# Side-chain swaps in a minibinder against GreA

A proline sits in a surface loop of GreA, a transcription elongation factor from Erysipelotrichaceae, with a valine and a lysine close by. This loop and its neighboring strands and helices formed the site for a 90-residue helical minibinder. Every structure and binding outcome described here was computed, and none was measured.

Target sequence: MDKIYVTKEGYESLKAELRYLIDVERPQVLQEIKEARAQGDLSENADYDAARDKQAIIEAKITELTEKIENAQIIATTGNSNVVKIGCYVVLKFSNGLPEAEYHIVGSTEVNPKENKISNECALAKAIMGAKTGDVVTVKAAKPYEVEITYCGMKSSKK

Starting binder: QSSQFFRIARETARDMAEALENGDIEEFYNIATNFYIMYADDPLFKALMKEVRKESGDDDDDDDDDDDLFERFIRLFSRKRFFRLLRRLQ

Computed backbone of the complex, before any changes:
């Protein structure tokens, strides 16, 4: 059983999705099944078949999310907000010509390049992990470069 | 591990292609940069770029010019070609 590492925000997002499935989607599909059964002949009832297929998908997703939540390892420290850790937003200034940008350091399941969510396992994240705001660190890439940490916090520097 | 790389690579290529289609060059480069930052040293990414070099006919025994790896990634981007190469590495 593999543990998954998530931010507190990611964990809460998983819980919110599970709650929505249980409180909203599951009762809704059960009502759809009930209404389709009330129409009589189930052997040729496309609405009943569709509702049962939807139910199976919902139950499978509930099972999947429950397992993820039970195996989640939350990176939740009450440490100093100026120290880089998983879940931090960091603003980085690069020596290699890349533009200064804010990144959210997340677990592997939350990675999204479009939204500036980078893996805690990548070389950049590893290099800055444990560093403090104001530090300059070297990223051990094929061509090494330096990064200055100009902001670190558990909240985005942009509101 | 390897399935995560291929999933993210596919999503990245799709998002980059969409940005180009919309004429949003800044979004294109932002997405490419973030992917590169995460995976430039990943063995699967390096293997992909080697395969791209071999298919293009470039001299692959010249100095490994890491300065150009990001630009090579950008230049060789093609929605169809990129997806084909990703499948061969799986």
């Amino acid at each position: 059983m593999d543990k998954i590492y998530v931010t507190k925000e990611g964990y809460e997002s998983l819980k919110a999705e599970l709650r929505y499935l249980i409180d909203v989607e599951r009762p809704q599909v059960l009502q759809e099944i009930k209404e389709a059964r009330a129409q009589g002949d189930l052997s040729e009832n496309a609405d009943y078949d569709a509702a049962r297929d939807k139910q199976a998908i919902i139950e499978a997703k509930i099972t999947e999310l429950t397992e993820k939540i039970e195996n989640a390892q939350i990176i939740a420290t009450t440490g100093n907000s100026n120290v880089v850790k998983i879940g931090c937003y960091v603003v980085l200034k690069f020596s290699n010509g890349l533009p200064e940008a804010e990144y959210h350091i997340v677990g592997s399941t939350e990675v999204n390049p479009k939204e500036n969510k980078i893996s805690n396992e990548c070389a950049l994240a590893k290099a800055i992990m444990g560093a403090k705001t104001g530090d300059v660190v070297t990223v051990k890439a094929a061509k090494p470069y330096e990064v200055e940490i100009t902001y670190c916090g558990m909240k985005s520097s942009k509101k | 591990q390897s399935s995560q790389f291929f999933r993210i690579a596919r999503e990245t290529a799709r998002d980059m292609a969409e940005a180009l289609e919309n004429g949003d060059i800044e979004e294109f480069y932002n997405i490419a940069t973030n992917f590169y930052i995460m995976y430039a040293d990943d063995p699967l990414f390096k293997a992909l770029m080697k395969e791209v070099r071999k298919e293009s006919g470039d001299d692959d025994d010249d100095d490994d010019d890491d300065d150009d790896l990001f630009e090579r990634f950008i230049r060789l981007f093609s929605r169809k070609r990129f997806f084909r190469l990703l499948r061969r590495l799986q």

In the starting model, the binder's Ile8, Asn34 and Met38 gathered around that proline, target Pro113. Binder helices 1 and 2 supplied most of the interface. Each step below was made on the best design so far, called the parent, and compared with it.

## Step 1: Ile31Lys/Asp66Glu

The Ile31Lys/Asp66Glu variant was expected to be a much weaker binder. In the parent, Ile31 on helix 2 rested against target Lys114, while Asp66 on helix 5 only grazed target Ala142. The variant could not be placed reliably on GreA. Repulsion between the lysines was a plausible cause, although this step could not separate the swaps.

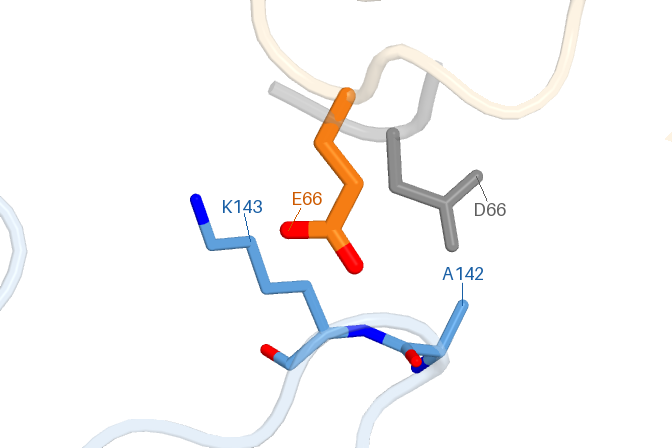
Asp66Glu near target Ala142 and Lys143, with the variant overlaid on the parent's pose, the old side chain gray, the new one orange and target residues blue. Here and below, any dashes link polar atoms that lie close in one sampled model; the discussion ignores those that don't recur across predictions.

## Step 2: Asp41Asn

Asp41Asn gave a weaker predicted binder. Asp41, in the loop after helix 2, had touched target Ala141 and hydrogen-bonded to the backbone of target Ala142. Asparagine kept the Ala141 contact but bonded to the backbone of target Lys140 instead. Since the side chains are similar in size, the lost charge or altered hydrogen bonding probably mattered.

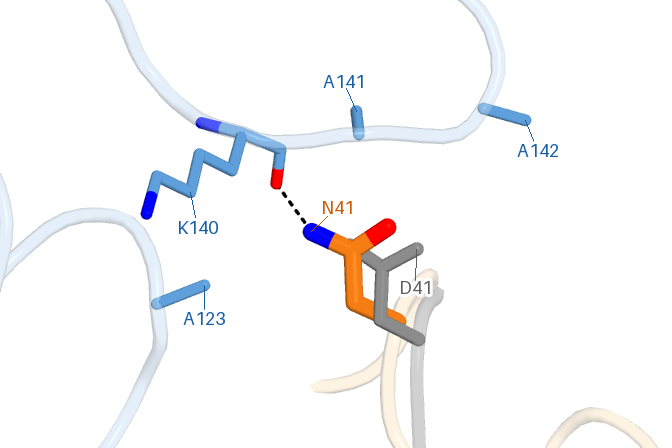
Asp41Asn with target Ala123, Lys140, Ala141 and Ala142.

## Step 3: Asn30Tyr/Asn34His

With Asn30Tyr/Asn34His, the design was expected to bind far more weakly. Both helix 2 asparagines had hydrogen-bonded to target Asn116, and Asn34 also bonded to target Tyr103 and the backbone of target Pro113. No dependable pose emerged for the variant. Larger rings may have disrupted this compact polar network, but neither swap could be blamed individually.

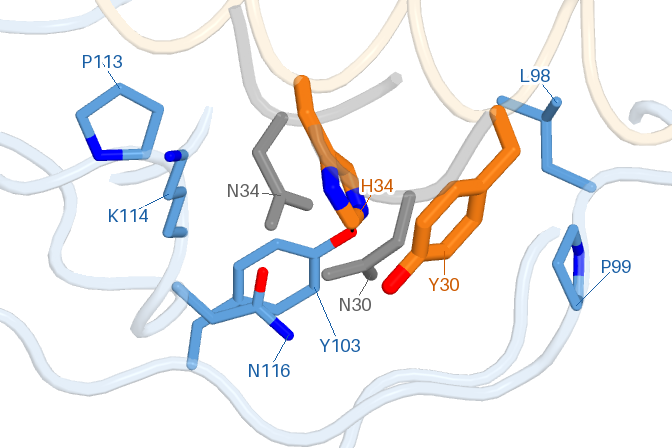
Asn30Tyr/Asn34His among target residues including Tyr103, Pro113, Lys114 and Asn116.

## Step 4: Asp41Phe

A weaker binder was predicted for Asp41Phe. The ring lay against target Ala141 and Ala142 but could not replace the aspartate's hydrogen bond. Elsewhere, binder Ile37 lost contact with target Phe94. Together with the asparagine result, this suggested that the loop position suited a carboxylate better than an amide or an aromatic ring.

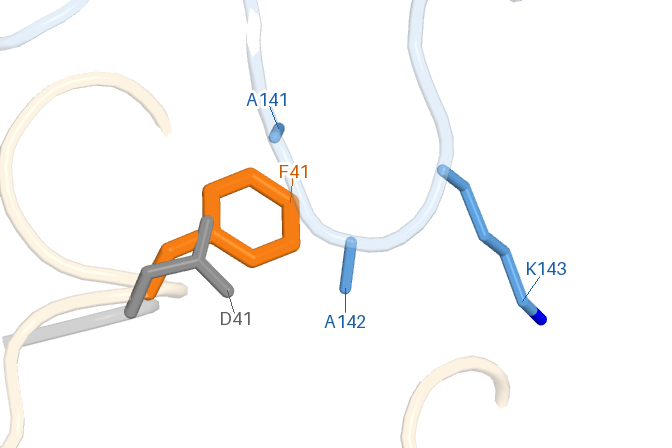
Asp41Phe beside target Ala141, Ala142 and Lys143, with the parent overlaid on the new pose.

## Step 5: Glu51Leu

Glu51Leu left predicted binding about the same and was not kept. Neither side chain at this helix 3 position made steady contact with GreA. Binder Ile37 again parted from target Phe94, which suggested that this contact contributed little.

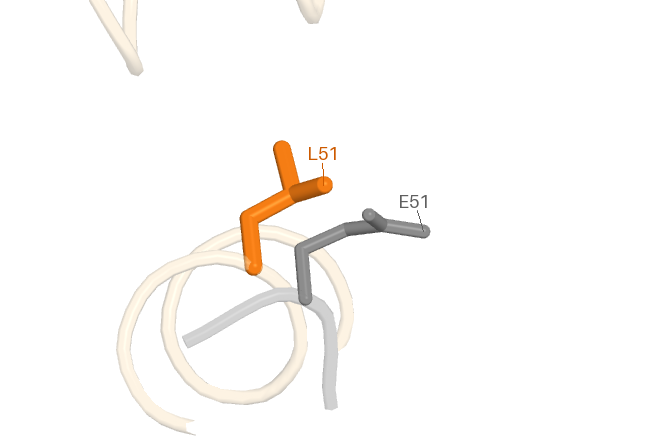
Glu51Leu, with no target residue near enough to draw.

## Step 6: Asp67Glu

The Asp67Glu variant was expected to bind about as well as the parent, which stayed in place. Asp67 on helix 5 had leaned on target Lys143, whereas the longer glutamate found no lasting partner. That contact appeared dispensable, at least with the negative charge preserved.

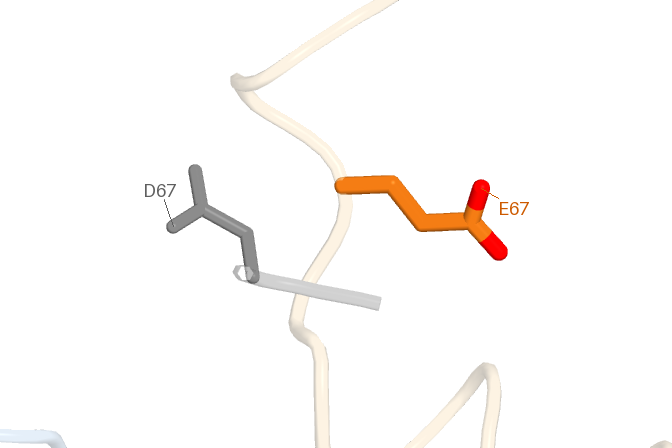
Asp67Glu, with the parent overlaid on the new pose and no target residue within drawing range.

## Step 7: Gln4Lys/Asp15Leu

Gln4Lys/Asp15Leu produced a much weaker predicted binder. On helix 1, Gln4 had touched target Ser108 and hydrogen-bonded to its backbone, while Asp15 lay against target Lys114. The variant had no trustworthy pose. Both swaps made the helix more positive, and removing an acid beside a target lysine may have been costly, but their separate effects were unresolved.

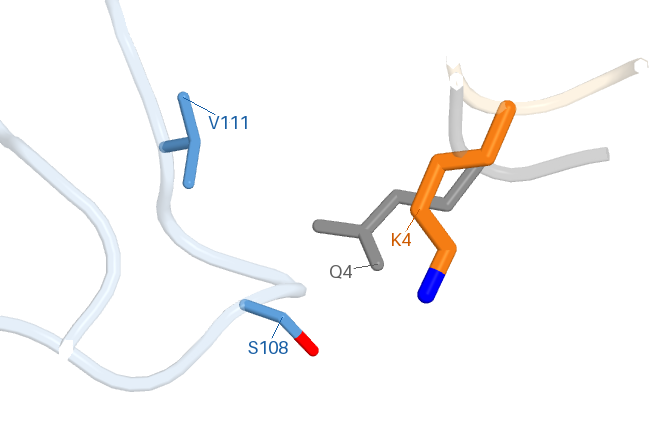
The Gln4Lys swap with target Ser108 and Val111.

## Step 8: Asp66Glu

Alone, Asp66Glu made no appreciable difference to expected binding and was not carried forward. The aspartate's glancing touch on target Ala142 gave way to no steady contact. By inference, the large loss in step 1 came mainly from Ile31Lys, which replaced a hydrophobic neighbor of target Lys114 with a like charge.

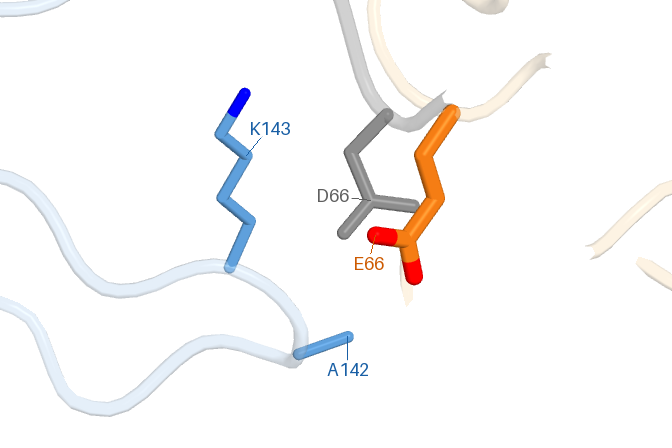
Asp66Glu with target Ala142 and Lys143.

## Step 9: Met38Glu

The Met38Glu variant was expected to be a stronger binder and became the parent. Met38 on helix 2 had nestled among target Val111, Pro113, Ile118 and Cys122. Glutamate kept only Val111 from that group, but it reached target Ser119 and hydrogen-bonded to both its side chain and its backbone.

A carboxylate can accept hydrogen bonds from a hydroxyl and a backbone NH at once, which probably outweighed the lost hydrophobic contacts. Elsewhere, binder Gln4 shifted from target Ser108 to Thr109, and binder Ile37 and Asp41 lost their packing against target Phe94 and Ala141, respectively.

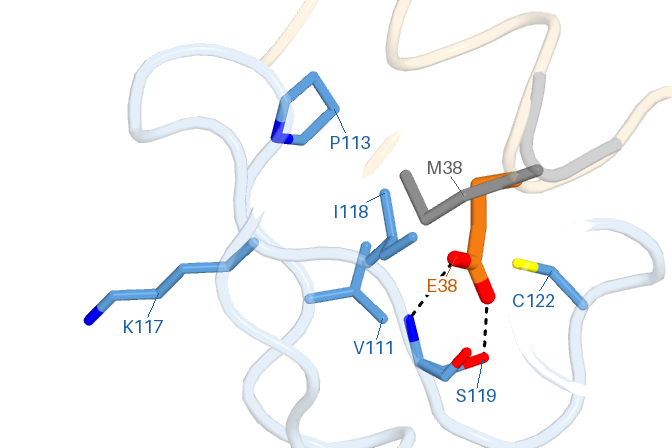
Met38Glu with target Val111, Pro113, Lys117, Ile118, Ser119 and Cys122.

## Step 10: Glu38Asp

Glu38Asp was predicted to make a far weaker binder than the new parent. The binder adopted a different pose, in which Asp38 formed a salt bridge with target Arg37 in place of the Ser119 bonds. Aspartate has the same charge but is one methylene shorter, so reach seemed to matter here.

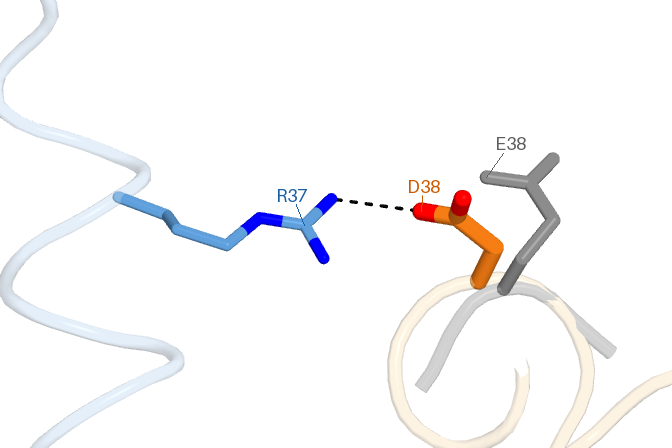
Glu38Asp with target Arg37, the parent overlaid on the new pose.

## Step 11: Glu38Lys

Predicted binding fell sharply with Glu38Lys. Glutamate had engaged target Val111 and Ser119, but the lysine variant could not be positioned with confidence. Its ammonium group cannot accept hydrogen bonds, so it presumably could not take over the carboxylate's role.

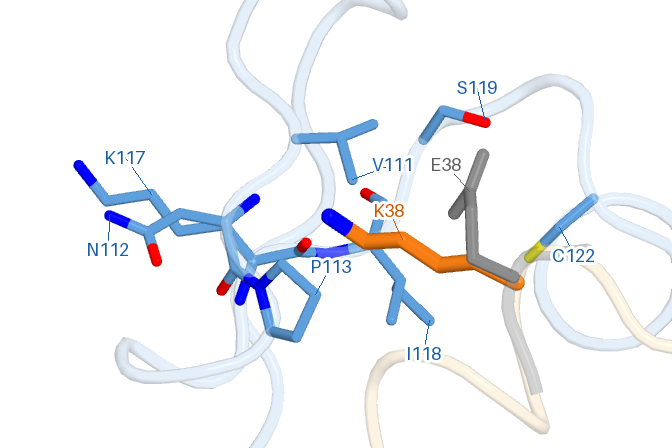
Glu38Lys overlaid on the parent's pose, near target residues including Val111, Lys117 and Ser119.

## Step 12: Glu38Trp

For Glu38Trp, the expectation was a much weaker binder. No convincing complex emerged to replace the one anchored at target Ser119. Flexible, nonpolar methionine had been accommodated here, so the rigid bulk of the indole was a likely problem beyond the missing carboxylate.

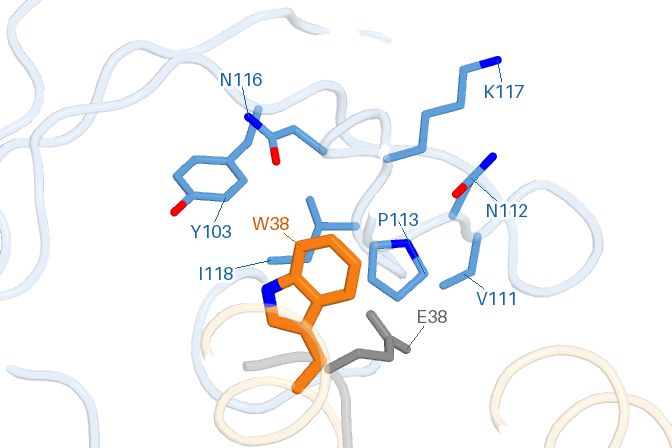
Glu38Trp among target residues including Tyr103, Val111, Pro113 and Ile118.

## Step 13: Gln4Ile/Asp58Leu

Gln4Ile/Asp58Leu was expected to be neither a stronger nor a weaker binder, and the parent was retained. Isoleucine preserved the contact with target Thr109 but lost glutamine's hydrogen bond to its backbone. Position 58 on helix 4 had no steady target contact before or after. Unless the swaps offset each other, that bond added little.

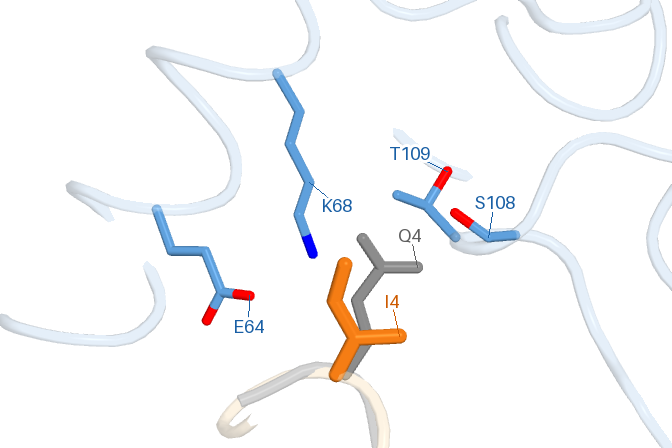
Gln4Ile with target Glu64, Lys68, Ser108 and Thr109, the parent overlaid on the new pose.

## Step 14: Gln4Lys

By itself, Gln4Lys yielded a weaker predicted binder. Lysine still touched target Thr109 and traded the backbone hydrogen bond there for one to target Ser108. Because isoleucine had lost the same bond without evident cost, the positive charge was the likelier trouble. The larger drop in step 7 hinted that Asp15Leu had also hurt, although the parents differed.

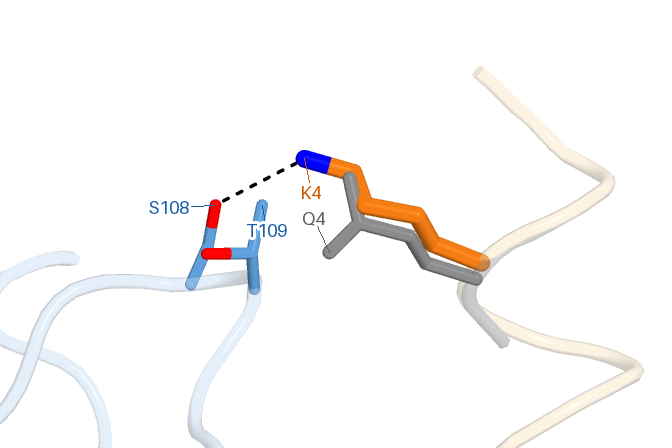
Gln4Lys with target Ser108 and Thr109.

## Step 15: Ile8Val/Glu11Gln

Ile8Val/Glu11Gln was expected to be a stronger binder, and both helix 1 swaps were kept. Valine met target Val111 and Pro113 just as isoleucine had, while neither residue at position 11 touched GreA consistently. The contacts did not explain the gain, and neither swap could be credited alone.

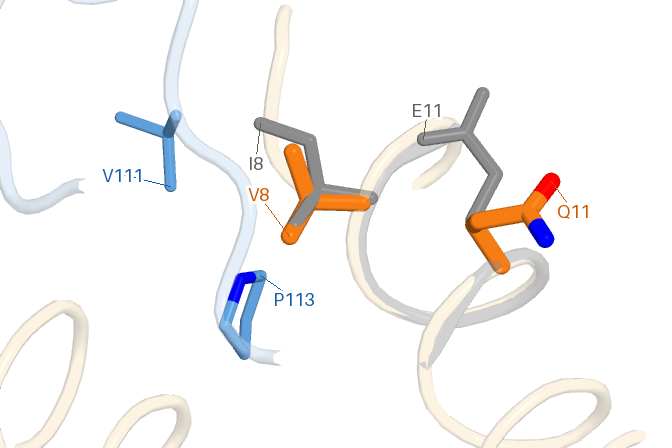
Ile8Val/Glu11Gln with target Val111 and Pro113, the parent overlaid on the new pose.

## The resulting design

The best design carried Ile8Val/Glu11Gln/Met38Glu and was expected to be a far stronger binder than the starting one.

Final binder: QSSQFFRVARQTARDMAEALENGDIEEFYNIATNFYIEYADDPLFKALMKEVRKESGDDDDDDDDDDDLFERFIRLFSRKRFFRLLRRLQ

Its interface was modelled with confidence. It also included a hydrogen bond from binder Arg7 to the backbone of target Thr109, binder Phe35 against target Pro113, and a salt bridge from binder Asp65 to target Lys143. None of these binder positions was varied.

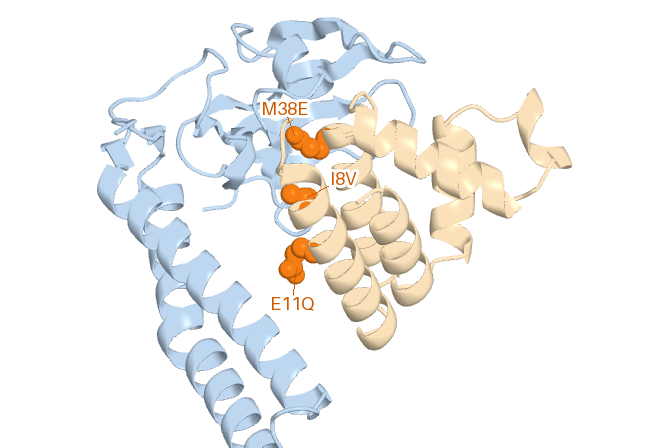
The whole final complex, with the target pale blue, the binder pale orange and side chains that differ from the start as orange spheres.

## What this target wants from a binder

The predictions most clearly favored glutamate at binder position 38, where it reached the hydroxyl and backbone of target Ser119. Methionine did less well, and aspartate, lysine and tryptophan were strongly disfavored.

Around that anchor, they favored keeping binder Asn30 and Asn34 for hydrogen bonds to target Asn116, although these were only changed together. Nonpolar binder side chains covered the target loop, with Val8 on Val111 and Pro113, and Ile31 on Lys114. Val8 was favored in combination with binder Gln11, and aspartate was preferred to asparagine or phenylalanine at binder position 41.

The predictions argued against lysine at binder position 4 and probably at 31, and more tentatively against leucine at 15. The swaps tried at peripheral positions 51, 58, 66 and 67 offered no evident gain in predicted binding.